Editing a helical minibinder against an FeS cluster biogenesis domain-containing protein

The surface covered by the binder comprised an exposed strand, a glycine-rich loop and a short helix bearing a tryptophan, with charged side chains along one flank. It belonged to an FeS cluster biogenesis domain-containing protein from Bacillales. All structures and outcomes described here were computed, and none was confirmed by experiment.

Target sequence: MKMNVEQAAALWYKEQMELAEGDALRVFVRLGGCGSVHPGLSLGITKETPRNAGLQQEVEGITFFMEEDNLWYVGDKELRISFDSQYEEISMQVV

Starting binder, 67 residues: NSNYDLSGYTEPQQRVIRYYIKLFEEEGEGVDQEDISDFMRDVMGMSDSEVKDNMRVLIAWIIKENQ

Predicted structure:
Amino acid sequence: MKMNVEQAAALWYKEQMELAEGDALRVFVRLGGCGSVHPGLSLGITKETPRNAGLQQEVEGITFFMEEDNLWYVGDKELRISFDSQYEEISMQVV
Amino acid sequence: NSNYDLSGYTEPQQRVIRYYIKLFEEEGEGVDQEDISDFMRDVMGMSDSEVKDNMRVLIAWIIKENQ
């Protein structure tokens, strides 16, 4: 399993959330939402310090991570976080 | 409404599912998985392996209910 955060997405979060170098964002499983991988499951993201990260990537000085007990959602695939400039929105996909 | 038949689940599993339903109804959005694992660990006193096992049961229930 891998994480792939596009530079444009990291810069967007950095600006929108006014993040500093060394800040971390937890990508987490949301139970009972709309999602693309499983019905009733989706992903969220929030500013948080890692507890027991199992997957992480630093991009533009920001650490994007998932806690180990959330990795089942990604499985043996890739978590991709990208920015769609046409709609000015973030996309989080498991590919 | 929240009239699910949970009779096929153990008492601890039912308690977890009901707590999830409560949070989901209060927030109106998806529930952060960590909130549920924290409840299992901190309120129900579950071990790490019990949290893992009970989370799998909850997730399977959610997927089934959303098909």

In the starting model, binder Val31 and Gln33 formed backbone hydrogen bonds with target Leu31 and Val29, respectively. Binder Asp32, Glu34 and Asp38 faced the target's Arg26 and Arg51. The binder's first helix lay against target Leu31 and Gly32, while its third ran from target Trp72 to the loop around Pro39. This design served as the current lead, the best so far, to which edits were applied.

Candidate 1 combined p.Asp32Trp, p.Gln33Ser, p.Ile59Ala and p.Ile63Gln and was strongly disfavored by the calculation. No reliable binding arrangement emerged. The edits removed the acid that paired with target Arg26, shortened two side chains that reached target Trp72, and made a packing residue polar. Any of these could have contributed.

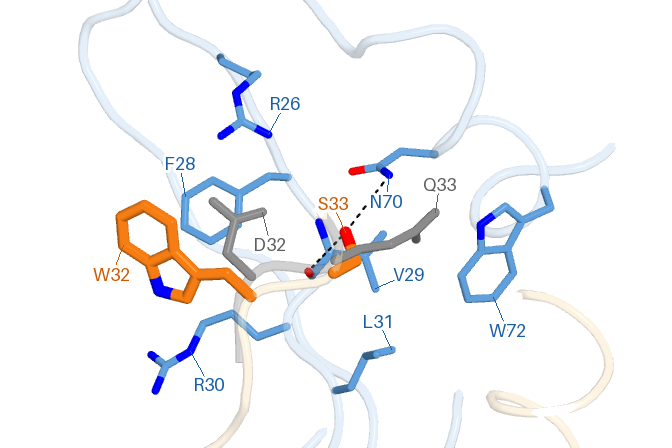
Binder edits p.Gln33Ser and p.Asp32Trp near target Arg26, Phe28 and Trp72, with old side chains gray, new ones orange and target residues blue. Dashes in these pictures mark polar contacts in a single prediction; only those that persist from model to model count as bonds in the text.

The calculation plainly favored candidate 2, which carried p.Gln33Ala, p.Glu34Gln and p.Met55Arg and became the current lead. In the second helix, Ala33 gave up side-chain hydrogen bonds to target Asp69 and Trp72 but kept the backbone bond to target Val29. Gln34 traded salt bridges with target Arg26 and Arg51 for hydrogen bonds to target Asp69 and Asn70, and no longer set a negative charge beside target Glu48. In the third helix, where methionine had only grazed the target, Arg55 paired with target Asp69 and lay against Trp72. Binder Arg41 also reached that aspartate. Better complementarity around this acidic site was a plausible explanation, although no edit was tested alone.

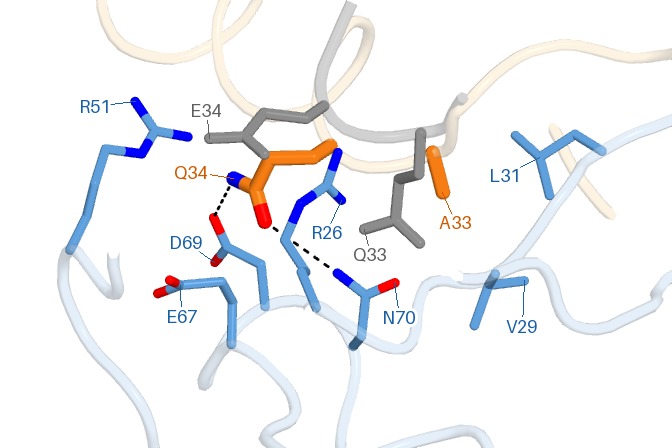
Binder edits p.Gln33Ala and p.Glu34Gln with target Val29, Asp69 and Asn70.

Candidate 3 introduced p.Ala33Gln, p.Gln34Glu and p.Asp38Glu, and the calculation strongly disfavored it. Gln33 recovered its original hydrogen bonds, but Glu34 now placed a negative charge near target Asp69. Glu38 lost the salt bridge to target Arg51, and binder Arg55 left target Trp72. Repulsion and lost contacts appeared to outweigh the restored bonds.

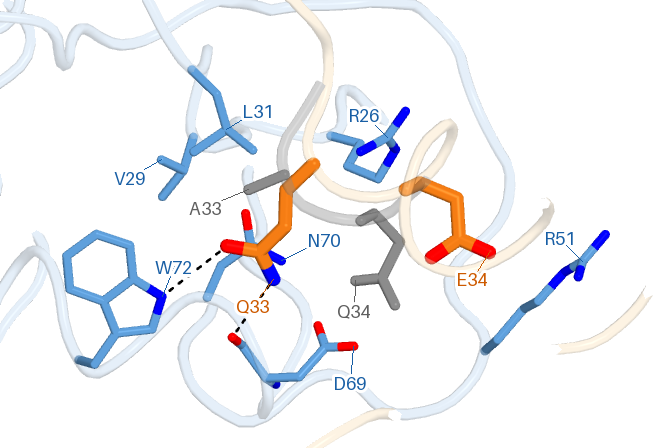
Binder edits p.Ala33Gln and p.Gln34Glu with target Arg51, Asp69 and Trp72.

With p.Val31Glu, p.Ile62Gln and p.Ile63Phe, candidate 4 was heavily disfavored and could not be placed with confidence. Binder Val31 and Ile62 had both met target Leu31, whereas Ile63 had only brushed target Pro39. Charged and polar replacements may have suited the leucine's surroundings poorly.

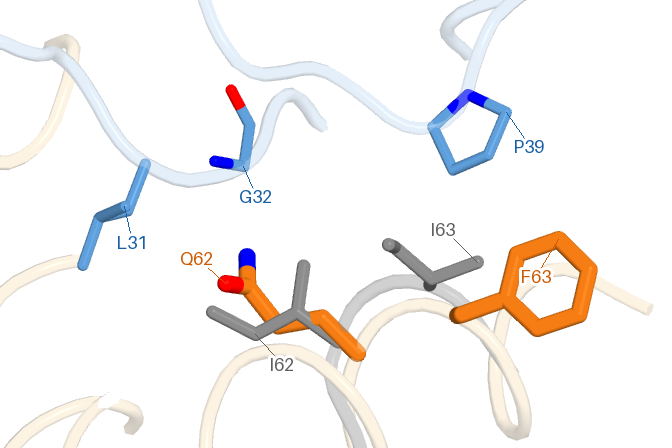
Binder edits p.Ile62Gln and p.Ile63Phe, overlaid on the earlier pose, with target Leu31, Gly32 and Pro39.

Candidate 5, bearing p.Phe24Ala, p.Gln34Glu, p.Ser37Ala and p.Arg41Lys, was disfavored by a wide margin. Glu34 regained its salt bridges with the target arginines, but sat near target Glu48, Glu67 and Asp69, which probably offset the attraction. Ala24 no longer reached target Gly32. Ala37 still touched target Asp69, but Lys41 failed to keep the salt bridge to it.

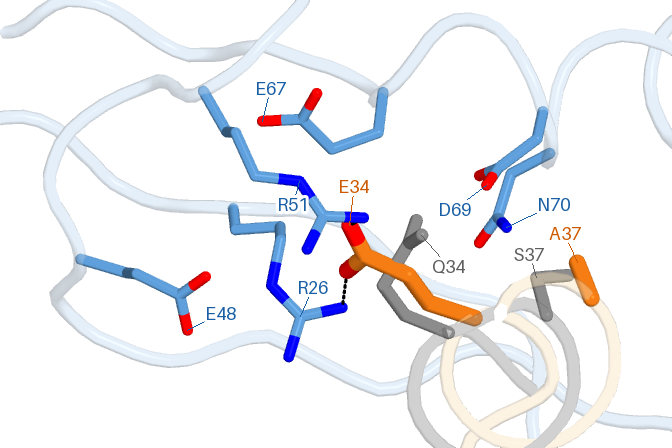
Binder edits p.Gln34Glu and p.Ser37Ala with target Arg26, Glu48, Arg51, Glu67 and Asp69.

The edits p.Phe24Leu, p.Val31Gly and p.Gln34Arg left candidate 6 strongly disfavored. Arg34 exchanged the glutamine's hydrogen bonds for salt bridges with target Glu48 and Glu67, but approached the positive target Arg26. In this mixed patch, either charge met a like one. Leu24 made only faint contact with target Gly32. Gly31 kept its backbone bond, though glycine may have made the binder loop too flexible.

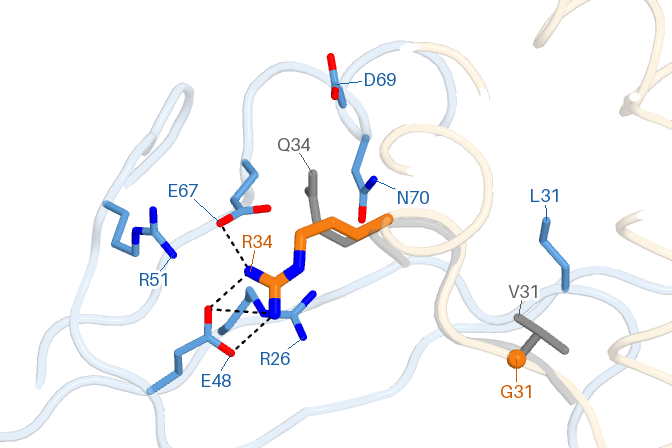
Binder edits p.Gln34Arg and p.Val31Gly with target Arg26, Leu31, Glu48 and Glu67.

Candidate 7 contained p.Phe24Leu, p.Ala33Tyr, p.Gln34Arg and p.Arg55Met and was neither favored nor disfavored, so the current lead stayed. Tyr33 spread across target Asp69, Asn70 and Trp72, perhaps compensating for the contacts lost with Arg55. Arg34 again paired with the target glutamates. Because Leu24 and Arg34 were tolerated here, the previous loss could have come from Gly31, or the other edits here could have masked their cost.

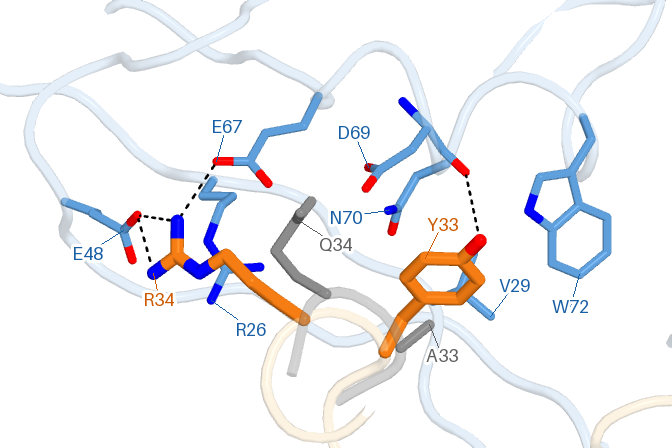
Binder edits p.Ala33Tyr and p.Gln34Arg with target Glu48, Glu67, Asp69 and Trp72.

The calculation strongly disfavored p.Val31Ala, p.Asp32Glu, p.Ala33Leu and p.Ile62Gln in candidate 8. Ala31 and Glu32 preserved their predecessors' contacts, and Leu33 reached target Trp72. Gln62 even added a hydrogen bond to the backbone of target Gly40. However, binder Gln34 lost its bonds to target Asp69 and Asn70, suggesting that the second helix had shifted unfavorably.

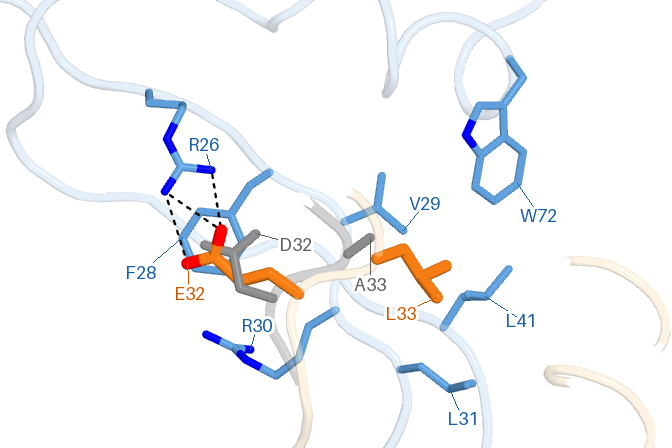
Binder edits p.Ala33Leu and p.Asp32Glu with target Arg26, Phe28, Leu31 and Trp72.

Candidate 9 carried p.Glu29Tyr, p.Val31Ile and p.Asp32Phe and was sharply disfavored. It yielded no dependable model of the complex. All three edits fell in the binder loop beside the target strand, where phenylalanine could not replace the aspartate's salt bridge to target Arg26. The added bulk may also have disturbed backbone pairing.

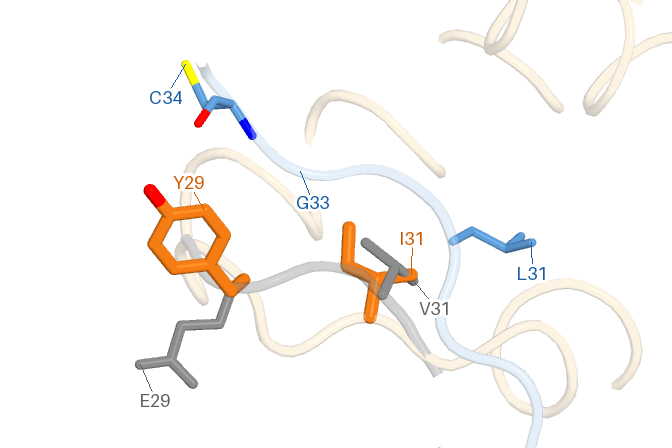
Binder edits p.Glu29Tyr and p.Val31Ile, overlaid on the earlier pose, with target Leu31, Gly33 and Cys34.

Together, p.Phe24Trp, p.Arg41Leu, p.Arg55Gln and p.Ile62Asp made candidate 10 strongly disfavored. Both binder salt bridges to target Asp69 disappeared, although Gln55 still rested on target Trp72. Asp62 abandoned the isoleucine's packing against target Leu31, and Trp24 merely skimmed the glycine-rich loop. The design had apparently weakened its polar and nonpolar contacts at once.

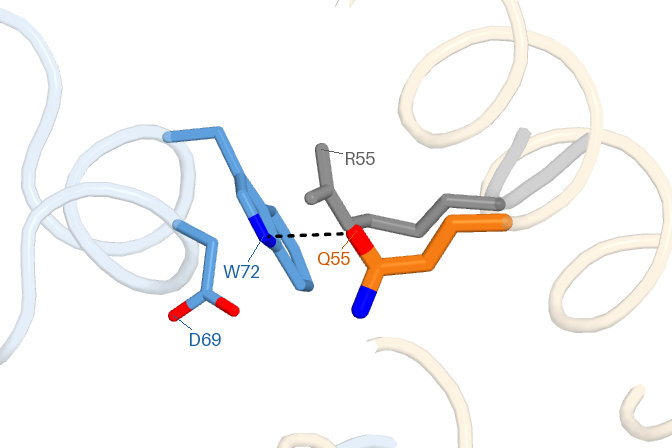
Binder edit p.Arg55Gln with target Asp69 and Trp72.

In candidate 11, p.Gly30Asp, p.Arg55Pro and p.Ile59Tyr were heavily disfavored by the calculation. The binder's placement became uncertain. Proline lacks a backbone amide hydrogen and may have distorted the third helix, while tyrosine may have crowded the site where isoleucine had met target Trp72.

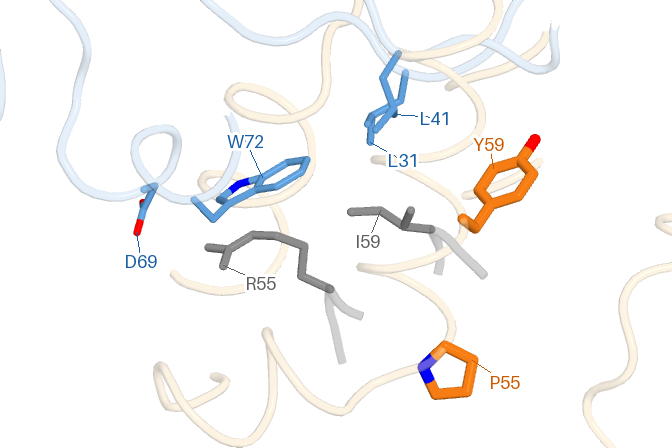
Binder edits p.Arg55Pro and p.Ile59Tyr, overlaid on the earlier pose, with target Asp69 and Trp72.

Candidate 12 brought together p.Ala33Pro, p.Asp38Glu, p.Arg41Lys and p.Arg55Asn and was strongly disfavored. Pro33 still lay on the target strand but could not donate a backbone hydrogen bond to target Val29. Glu38, Lys41 and Asn55 made no stable contacts, and binder Gln34 lost its hydrogen bonds. New packing by the third helix evidently did not compensate.

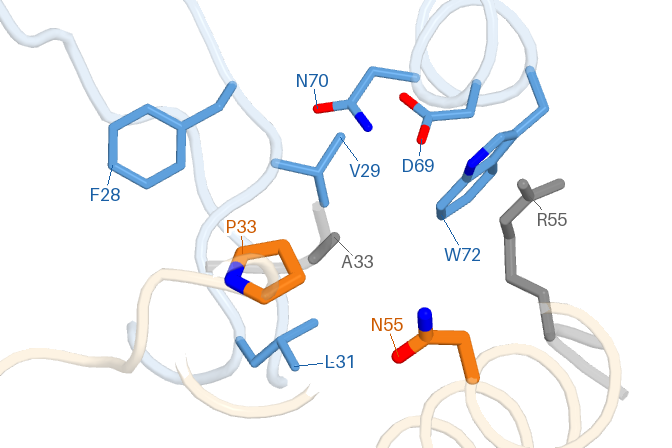
Binder edits p.Ala33Pro and p.Arg55Asn with target Val29, Asp69 and Trp72.

Candidate 13, with p.Phe24Leu, p.Ser37Ile, p.Asn54His and p.Ile59Val, was plainly favored by the calculation and became the current lead. Ile37 offered target Asp69 a larger packing surface than serine had, and the smaller Val59 retained contact with target Trp72. Leu24 touched the target only lightly, and His54, like the asparagine before it, had no lasting contact. Binder Ile62 gained target Gly40, while Arg55 lost its bond to the backbone of target Asp69. A closer fit was possible, but these modest changes did not clearly explain the gain.

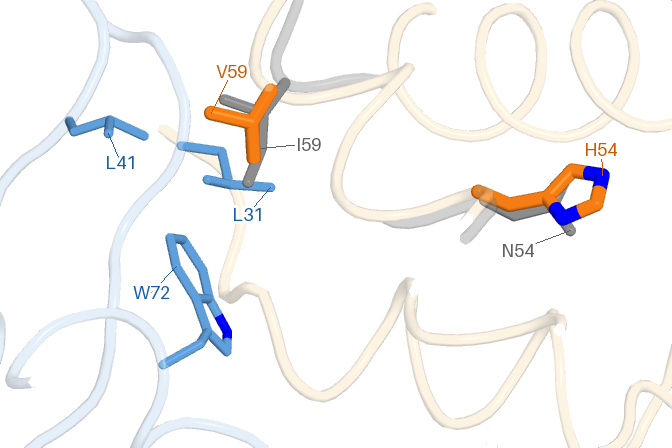
Binder edits p.Ile59Val and p.Asn54His with target Leu31, Leu41 and Trp72.

Applied to this new lead, p.Leu24Ile, p.Ala33Arg and p.Arg55Tyr gave candidate 14, which was strongly disfavored. No trustworthy complex was obtained. A long, charged side chain at binder position 33 may have fitted poorly against target Val29 and Leu31, especially with a new ring at position 55, which had faced target Trp72.

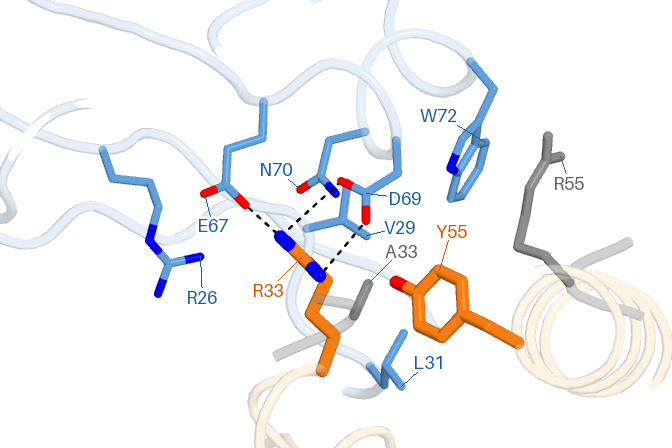
Binder edits p.Ala33Arg and p.Arg55Tyr with target Val29, Leu31, Asp69 and Trp72.

The calculation sharply disfavored candidate 15, comprising p.Tyr20Trp, p.Glu29Arg, p.Val31Leu and p.Asp32Gly. Its position on the target was unresolved. Glycine removed the side chain that had engaged target Arg26 and Phe28, and Arg29 put a positive charge where glutamate had bordered target Arg30. Both could have hindered the loop's approach.

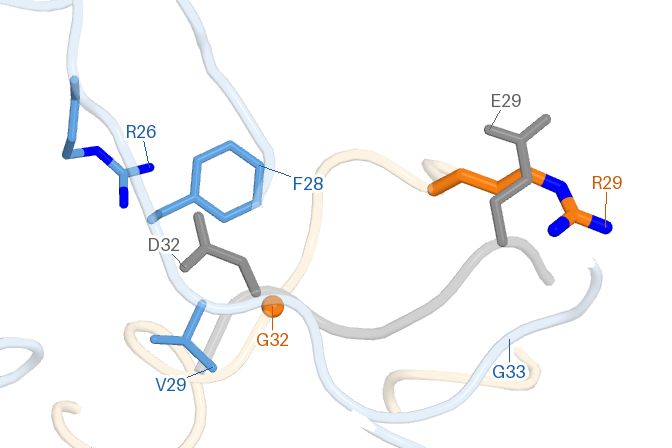
Binder edits p.Glu29Arg and p.Asp32Gly, overlaid on the earlier pose, with target Arg26, Phe28 and Gly33.

Candidate 16 introduced p.Tyr20Glu, p.Gly30Tyr, p.Val59Phe and p.Asn66Tyr and was disfavored by a large margin. Tyr30 made new contacts along the target loop, including a hydrogen bond to the backbone of target His38, and Phe59 reached target Leu31. Yet Glu20 lost the tyrosine's hold on target Leu31 and Gly32, and Tyr66 left target Pro39 and Gly40 for Gly33. The added aromatic surface seemingly could not replace the established contacts.

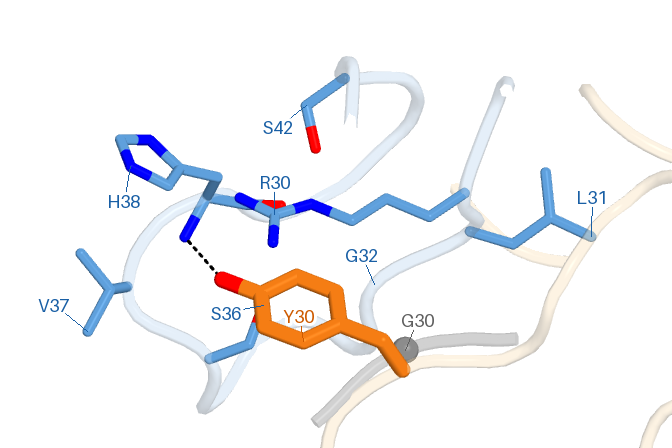
Binder edit p.Gly30Tyr with target Arg30, Gly32, Ser36 and His38.

The calculation was essentially indifferent to p.Tyr20Phe, p.Gly30Asn and p.Arg55Asn in candidate 17, and the current lead was retained. Phe20 kept the packing on target Leu31 without the hydrogen bond to Gly32, suggesting that the ring mattered more than the hydroxyl. Asn30 settled against target Arg30, while Asn55 scarcely reached target Trp72. Arginine at binder position 55 was thus dispensable in this combination.

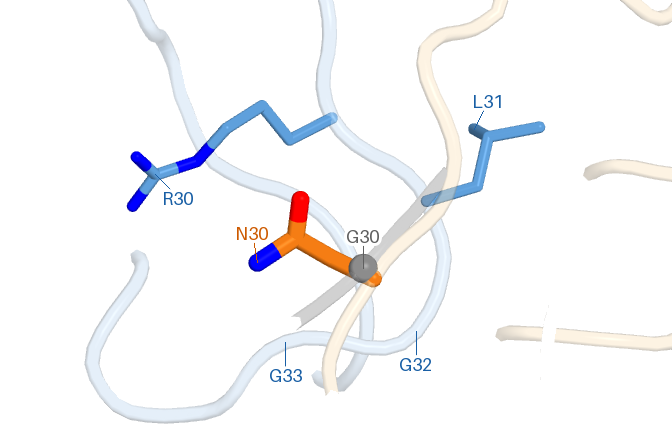
Binder edit p.Gly30Asn with target Arg30, Leu31, Gly32 and Gly33.

Candidate 18 combined p.Asp32Phe, p.Ala33Tyr and p.Gln34His and was strongly disfavored. Phe32 kept contact with target Phe28 but lost the salt bridge to Arg26. His34 did not reproduce the glutamine's hydrogen bonds, and binder Asp38 lost target Arg51. Tyr33, which reached target Trp72, had been tolerated in candidate 7, so the missing polar contacts were the likelier cause.

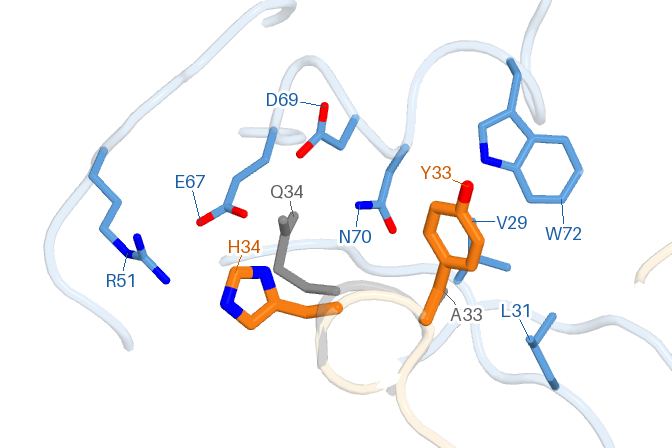
Binder edits p.Ala33Tyr and p.Gln34His with target Val29, Asp69, Asn70 and Trp72.

With p.Val31Trp, p.Asp38Tyr and p.Val59Leu, candidate 19 was heavily disfavored by the calculation. No convincing pose was found. Tyrosine removed the binder charge that had paired with target Arg51, and the larger side chains at positions 31 and 59 may have crowded target Leu31 and Trp72.

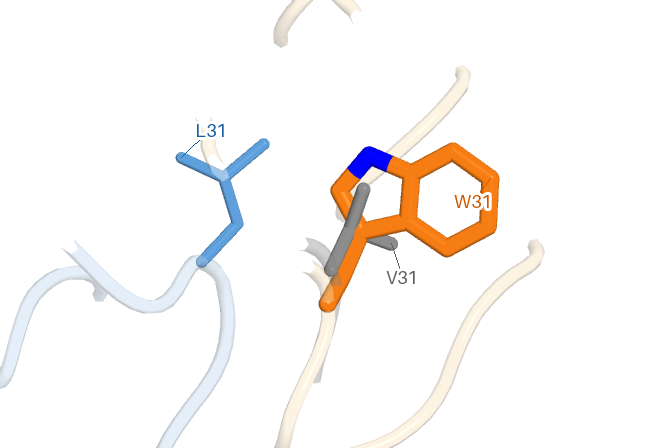
Binder edit p.Val31Trp with target Leu31.

Candidate 13 was therefore the best design overall. It carried p.Gln33Ala, p.Glu34Gln and p.Met55Arg from candidate 2, together with p.Phe24Leu, p.Ser37Ile, p.Asn54His and p.Ile59Val. The calculation favored it greatly over the start, and its interface was predicted with confidence.

Final binder: NSNYDLSGYTEPQQRVIRYYIKLLEEEGEGVDAQDIIDFMRDVMGMSDSEVKDHRRVLVAWIIKENQ

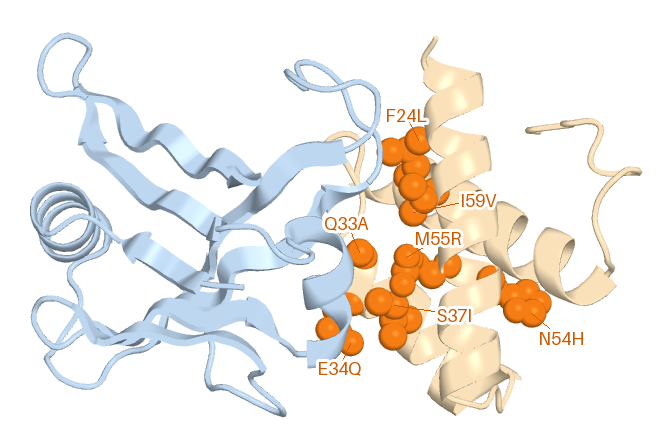
The final complex, with the target pale blue, the binder pale orange and side chains that differ from the start shown as orange spheres.

The predictions favored a binder whose positions 31 and 33 paired through the backbone with target Leu31 and Val29. Valine at 31 and alanine at 33 served best, although tyrosine at 33 was tolerated in one combination. Around target Leu31, the preferred binder residues were an aromatic ring at 20 and isoleucine at 62, with Asn66 against target Pro39 and Gly40. Target Trp72 was best met by a compact, branched residue at binder position 59.

On the charged flank, the predictions favored binder aspartates at 32 and 38 for target Arg26 and Arg51. Target Asp69 was best served by neutral, hydrogen-bonding glutamine at 34, isoleucine at 37 and arginine at 41, whereas binder position 55 was more permissive. Changes to avoid included replacing Val31 or Asp32, an acid at 34, proline at 33 or 55, large residues at 59 and polar ones at 62. Since every candidate carried several edits, these predicted preferences described combinations and did not establish the effect of any single residue.